# Fitting a nanobody to the ribosomal silencing factor RsfS

The surface our binder covers is a patchwork of short helical stretches, strands and loops, with aromatic and aliphatic side chains lying among charged ones. It belongs to the ribosomal silencing factor RsfS from an unclassified Geomicrobium, and the binder is a 118-residue nanobody. Every structure and every effect on binding described here is computed rather than measured.

Target sequence: MNNKELLKVAVQAADGKNAQNLMALDMKGISILADYFIIGHGGSVKQVQAIANEVKSMAEKAGAEVKRMEGYQEGRWVLVDLGDVVAHIFHEEDRLYYNIEKLWGEADQVEISQMLA

Starting nanobody: QVKLEESGGGLVQAGGSLRLSCAASGRTSSVPIMGWFRQTPGKERELVAAIATGYGVTHYADSVKGRFTISRDNAKSTVYLQMNSLKPEDTAVYYCAAFAVGRGGPYWGPGTQVTVSS

Numbering runs sequentially along each chain, without an antibody scheme. Mutations are always in the nanobody, and each variant is built on the best design so far.

## The hydrophobic patch and its rim

Problem: Does I33V+G104R help or hurt binding?

Solution: It is predicted to hurt. The binder's I33, in CDR1, rests against the target's I100, L103 and W104, while G104 in CDR3 only grazes the target's R76, D94 and Y98. The variant has no reliable pose, so we cannot tell whether the smaller valine or the bulky arginine is responsible.

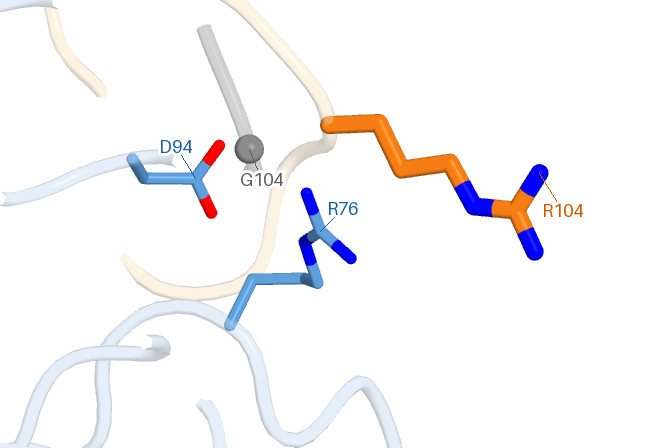
G104R is laid onto the earlier pose near the target's R76 and D94, with the old side chain gray, the new one orange and target residues blue. Throughout, dashed lines are the polar contacts of just the one model drawn; the text follows the consensus of the predictions, so the two can differ.

Problem: Can Y55I out-bind the best design so far?

Solution: No, it falls short in the prediction. Y55 in CDR2 lies along the target's loop from I30 to L33. With isoleucine there, the complex cannot be modelled confidently; a branched, oily side chain may suit this loop poorly.

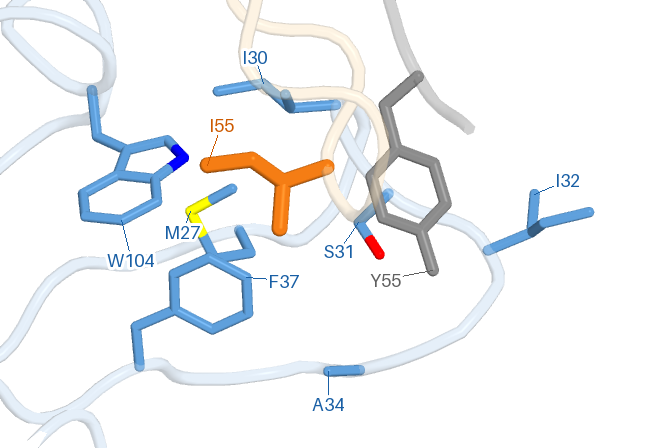
Y55I is laid onto the earlier pose beside the target's I30, S31 and I32.

Problem: Suppose we swap in V101I. Is that an upgrade?

Solution: Yes, a predicted upgrade, and it carries forward. Both valine and isoleucine at this CDR3 position sit against the target's E70, W77 and L79. The partners stay the same, so the extra carbon probably fills the space between them more snugly.

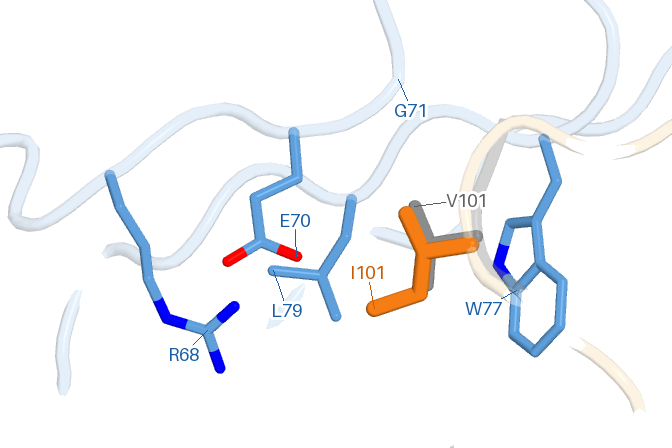
V101I is shown with the target's E70, W77 and L79.

Problem: If the best design so far acquires A50Y+Y55Q, which way does binding move?

Solution: Sharply upward, by the computation, and both CDR2 mutations are kept. A50 touches the target's L103, whereas Y50 packs against the target's I100 and hydrogen-bonds to the backbone of its Y98. Y55, which by now only brushes the target's I30, gives way to a glutamine resting on its S31.

Nearby, the binder's framework residue F37 gains contact with the target's Y98, and the binder's V57 shifts from the target's I30 to L103. Tyrosine offers both a ring and a hydroxyl, and glutamine is a plausible neighbor for serine, but the credit belongs to the pair.

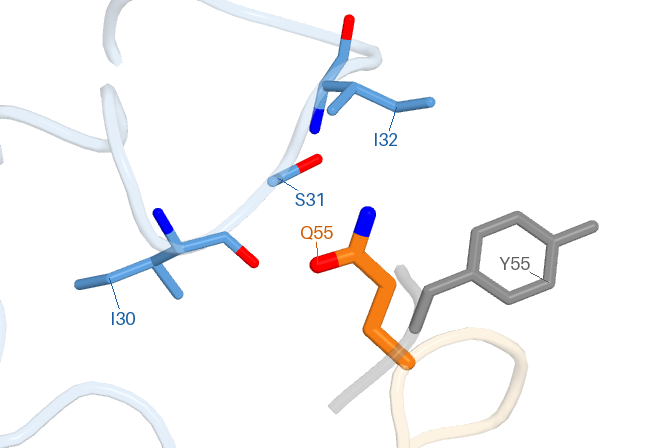
Y55Q is shown beside the target's I30, S31 and I32.

## Around the target's W77

Problem: Is F99W+G102V better, worse or the same for binding?

Solution: Much worse, as modelled. In CDR3, F99 nestles against the target's Y98 and I100, and G102 makes a backbone-to-backbone hydrogen bond with the target's W77. Both mutations add bulk, so crowding is plausible, but the variant yields no trustworthy pose to check.

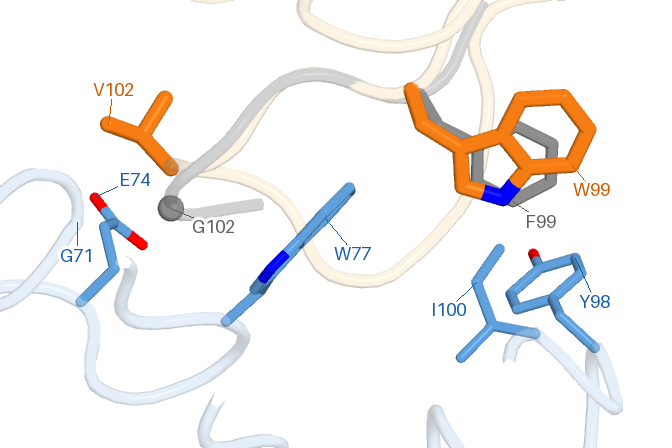
F99W+G102V is shown with the target's W77, Y98 and I100.

Problem: Should I worry about what P32R does to binding?

Solution: Yes, binding is predicted to worsen greatly. The binder's P32, in CDR1, leans on the target's W77. Arginine keeps that contact and forms a salt bridge with the target's E70, but also comes close to its positively charged R68. Elsewhere, the binder's G105 gains a backbone hydrogen bond to the target's D94, and the binder's V57 leaves the target's L103. Repulsion, or the loss of proline's stiffness, may offset the new bonds.

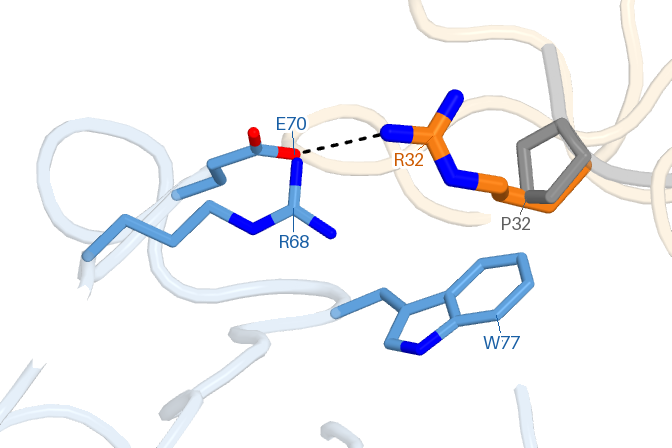
P32R is shown with the target's R68, E70 and W77.

Problem: Does G102S+G105N help or hurt binding?

Solution: It is expected to hurt badly. The binder's S102 preserves the backbone bond to the target's W77 and adds contact with its E74. The binder's N105 skims the target's Y98, much as glycine skims D94 and Y98. These contacts do not explain the drop; CDR3 may need backbone shapes that glycine adopts most easily.

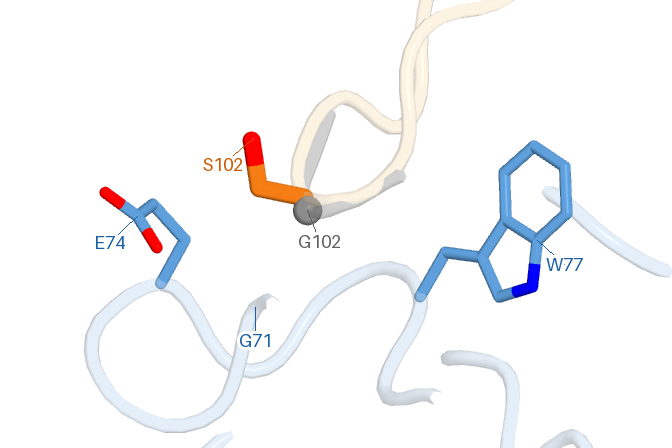
G102S is shown with the target's G71, E74 and W77.

## The target's stretch from Y98 to L103

Problem: Can Y50L+H59Q out-bind the best design so far?

Solution: No, its predicted binding is weaker. In CDR2, L50 touches the target's L103 but gives up tyrosine's hydrogen bond to the target's Y98 backbone and its packing on I100. The binder's F37 also loses the target's Y98. Q59 keeps histidine's contacts with the target's K102 and L103 and adds a hydrogen bond to the K102 backbone, apparently too little to compensate.

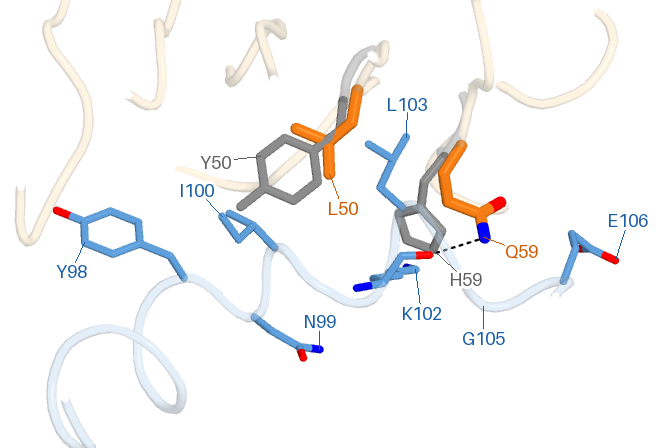
Y50L+H59Q is shown with the target's Y98, I100, K102 and L103.

Problem: Suppose we swap in F99M+G104R. Is that an upgrade?

Solution: No, a steep predicted downgrade, with no dependable pose. Flexible methionine replaces the ring that lies against the target's Y98 and I100, and arginine replaces a glycine near the target's R76, D94 and Y98. G104R has now appeared in two losing variants, though never alone.

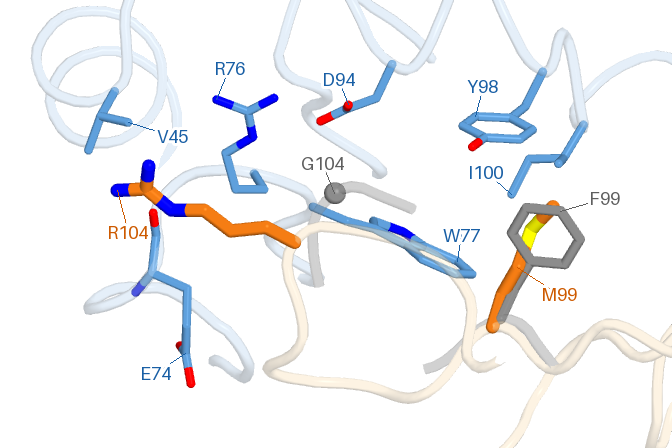
F99M+G104R is laid onto the earlier pose near the target's R76, D94, Y98 and I100.

Problem: If the best design so far acquires F99L+G105E, which way does binding move?

Solution: Downward, most likely. The binder's L99 holds the target's I100 but lets go of its Y98, and the binder's Y50 also loses I100. Like the glycine it replaces, E105 hardly touches the target. Thinner packing is a reasonable explanation, although the added charge could contribute.

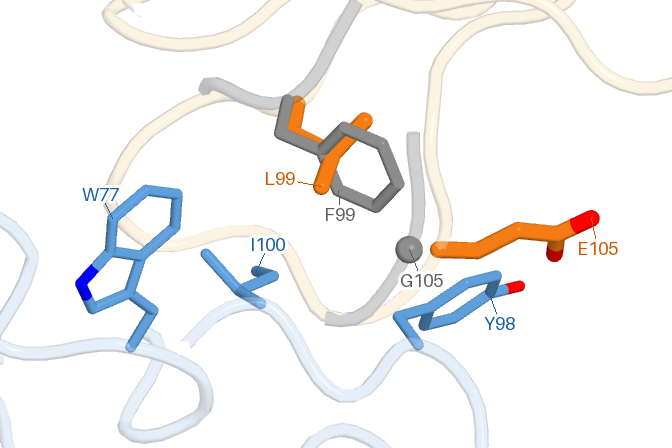
F99L+G105E is shown with the target's W77, Y98 and I100.

Problem: Is F99I better, worse or the same for binding?

Solution: Far worse, in the prediction. Isoleucine contacts the target's W77 and Y98, where phenylalanine contacts Y98 and I100. The effects spread to CDR2: Y50 loses its hydrogen bond to the target's Y98 and its contact with I100, and H59 loses the target's L103. This single mutation suggests that the flat ring helps seat neighboring parts of the binder.

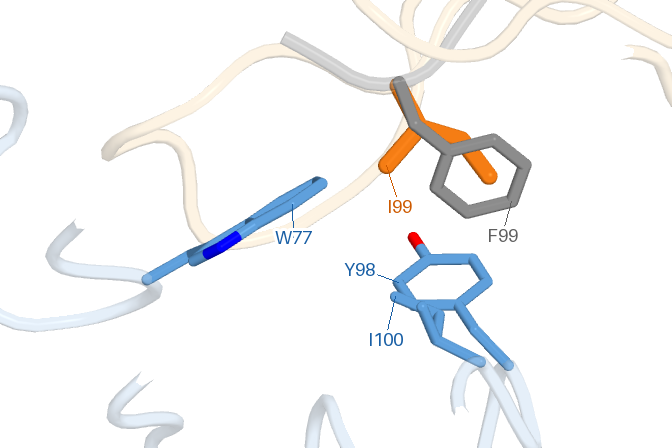
F99I is shown with the target's W77, Y98 and I100.

Problem: Should I worry about what Q55N+G102D does to binding?

Solution: Yes, the computed loss is large, and no convincing pose emerges. Asparagine shortens the side chain that reaches the target's S31. Aspartate puts a negative charge near the target's E74, at the position whose backbone bonds to its W77. Either could be costly.

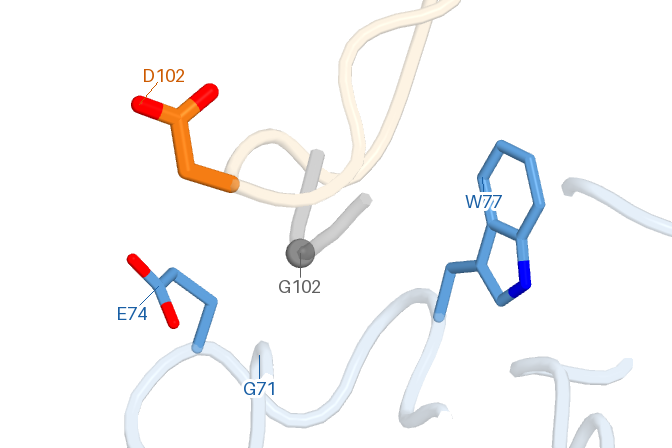
G102D is laid onto the earlier pose beside the target's G71, E74 and W77.

Problem: Does H59R help or hurt binding?

Solution: It is predicted to hurt a great deal. Arginine contacts the target's K102 and L103 just as histidine does, while the binder's F37 loses the target's Y98. A long, positive side chain may be unwelcome beside lysine, though the contacts alone do not account for so large a drop.

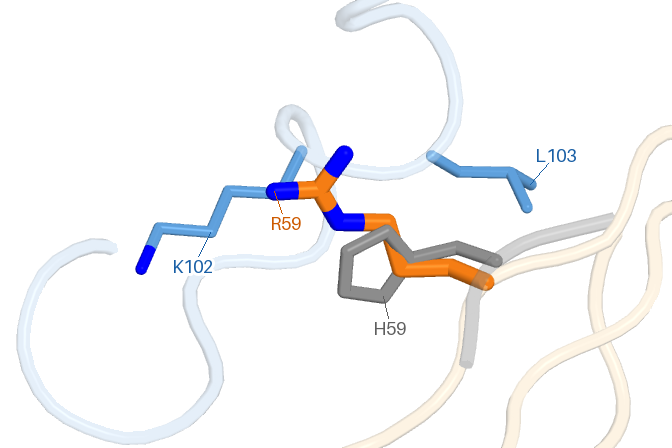
H59R is shown with the target's K102 and L103.

## The flanking strands and loops

Problem: Can I101V out-bind the best design so far?

Solution: No, it falls short in the model. Restoring valine leaves the same target partners, E70, W77 and L79. Isoleucine has now come out ahead in two backgrounds, which supports the idea that it fills this spot better.

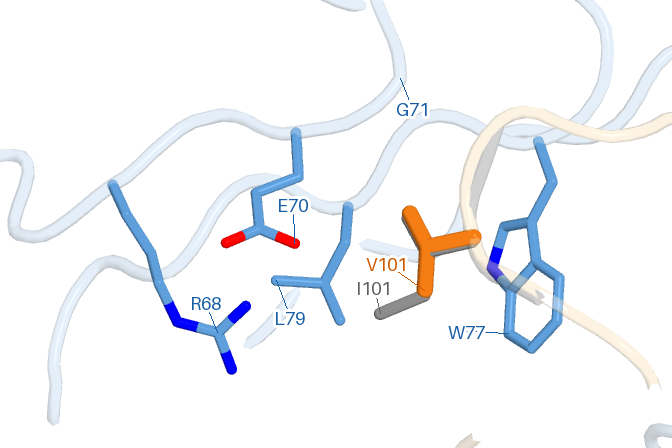
I101V is shown with the target's E70, W77 and L79.

Problem: Suppose we swap in Y50W+I51R. Is that an upgrade?

Solution: No, a major predicted downgrade. In CDR2, W50 settles on the target's L103, abandoning I100 and the bond to the Y98 backbone. R51, like isoleucine, scarcely reaches the target's L103. The binder's F37 loses the target's Y98, its V57 slides from the target's L103 to I30, and its F99 picks up the target's W77. A larger ring seems a poor substitute for tyrosine's hydroxyl, but the arginine may share the blame.

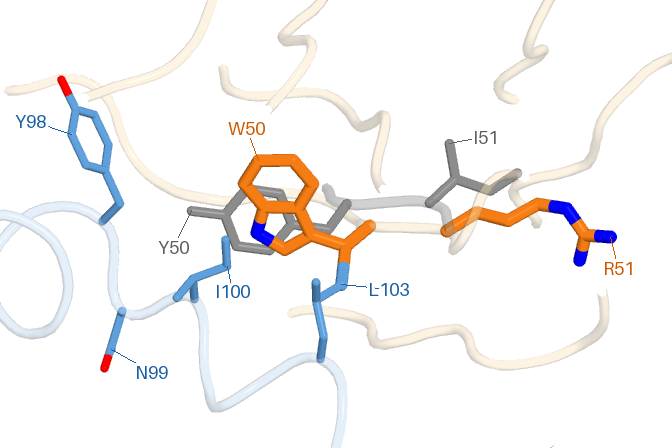
Y50W+I51R is shown with the target's Y98, I100 and L103.

Problem: If the best design so far acquires G54S+V57L, which way does binding move?

Solution: Upward, most likely, and both CDR2 mutations carry forward. V57 touches the target's L103, while the longer leucine reaches its I30 and L103 together. S54 just brushes the target's L33, where glycine makes no lasting contact. Bridging two hydrophobic side chains is an appealing explanation, though neither mutation is tested alone.

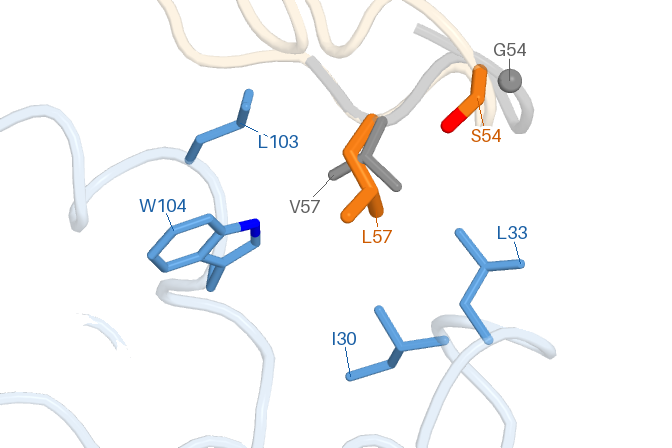
G54S+V57L is shown with the target's I30, L33, L103 and W104.

Problem: Is G102T better, worse or the same for binding?

Solution: Much worse, as computed. Threonine loses the backbone hydrogen bond to the target's W77 and only grazes its G71 and E74. A hydrogen bond from the binder's S30 to the target's E70 also disappears. Since variants carrying valine, serine or aspartate here also fare badly, this position probably needs glycine's small size or flexibility.

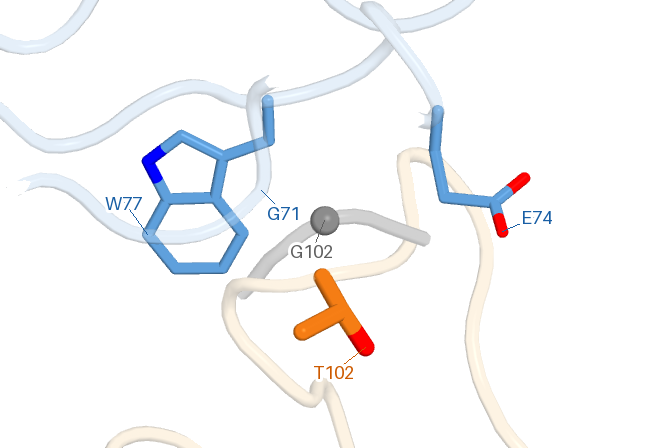
G102T is shown with the target's G71, E74 and W77.

Problem: Should I worry about what P32R+G105H does to binding?

Solution: No, predicted binding stays about level, and the best design so far stands. The binder's R32 again keeps proline's contact with the target's W77 and pairs with E70 while sitting near R68. H105 packs against the target's Y98, which glycine only skims, but the binder's S30 loses its bond to the target's E70. Histidine may offset a cost from arginine, yet the background has also changed since P32R was tried alone.

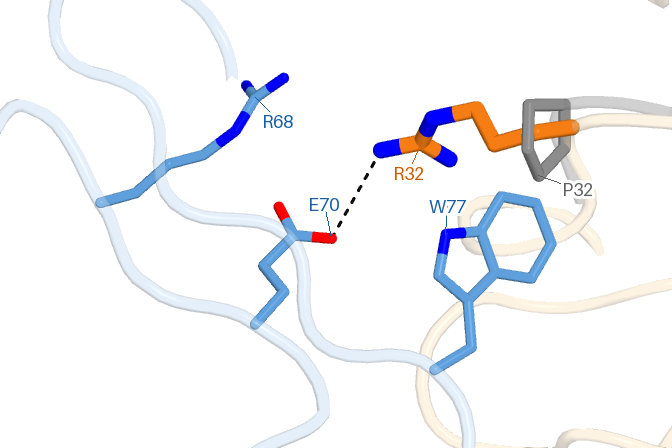
P32R is shown with the target's R68, E70 and W77.

## The whole interface

The best design overall carries A50Y+G54S+Y55Q+V57L+V101I. It is predicted to bind far better than the starting nanobody, and its modelled interface is confident.

Final nanobody: QVKLEESGGGLVQAGGSLRLSCAASGRTSSVPIMGWFRQTPGKERELVAYIATSQGLTHYADSVKGRFTISRDNAKSTVYLQMNSLKPEDTAVYYCAAFAIGRGGPYWGPGTQVTVSS

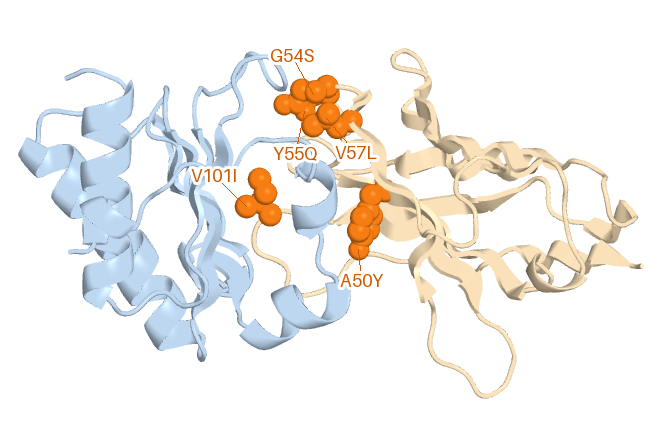
The final complex shows the target in pale blue, the binder in pale orange and the side chains that differ from the start as orange spheres.

The predictions favor a binder that covers the target's Y98, I100 and L103 with well-fitted hydrophobic side chains. On the binder, that means phenylalanine at 99 and a tyrosine at 50 that also hydrogen-bonds to the target's backbone, supported by I33, F37 and P106.

On one flank, they favor isoleucine at binder position 101 against the target's E70, W77 and L79, and glycine at 102 for backbone pairing with W77. The binder's P32 rests on that same tryptophan, and its S30 bonds to the target's E70. On the other flank, the preferred binder has L57 spanning the target's I30 and L103, Q55 hydrogen-bonded to the target's S31, and H59 against the target's K102 and L103.

The predictions discourage replacing the binder's F99, Y50 or G102, shrinking its I101, or placing arginine beside the target's K102. Arginine near the target's R68 brings no net gain in either variant, even with a salt bridge. New polar contacts appear worthwhile only when the surrounding packing and loop shape survive.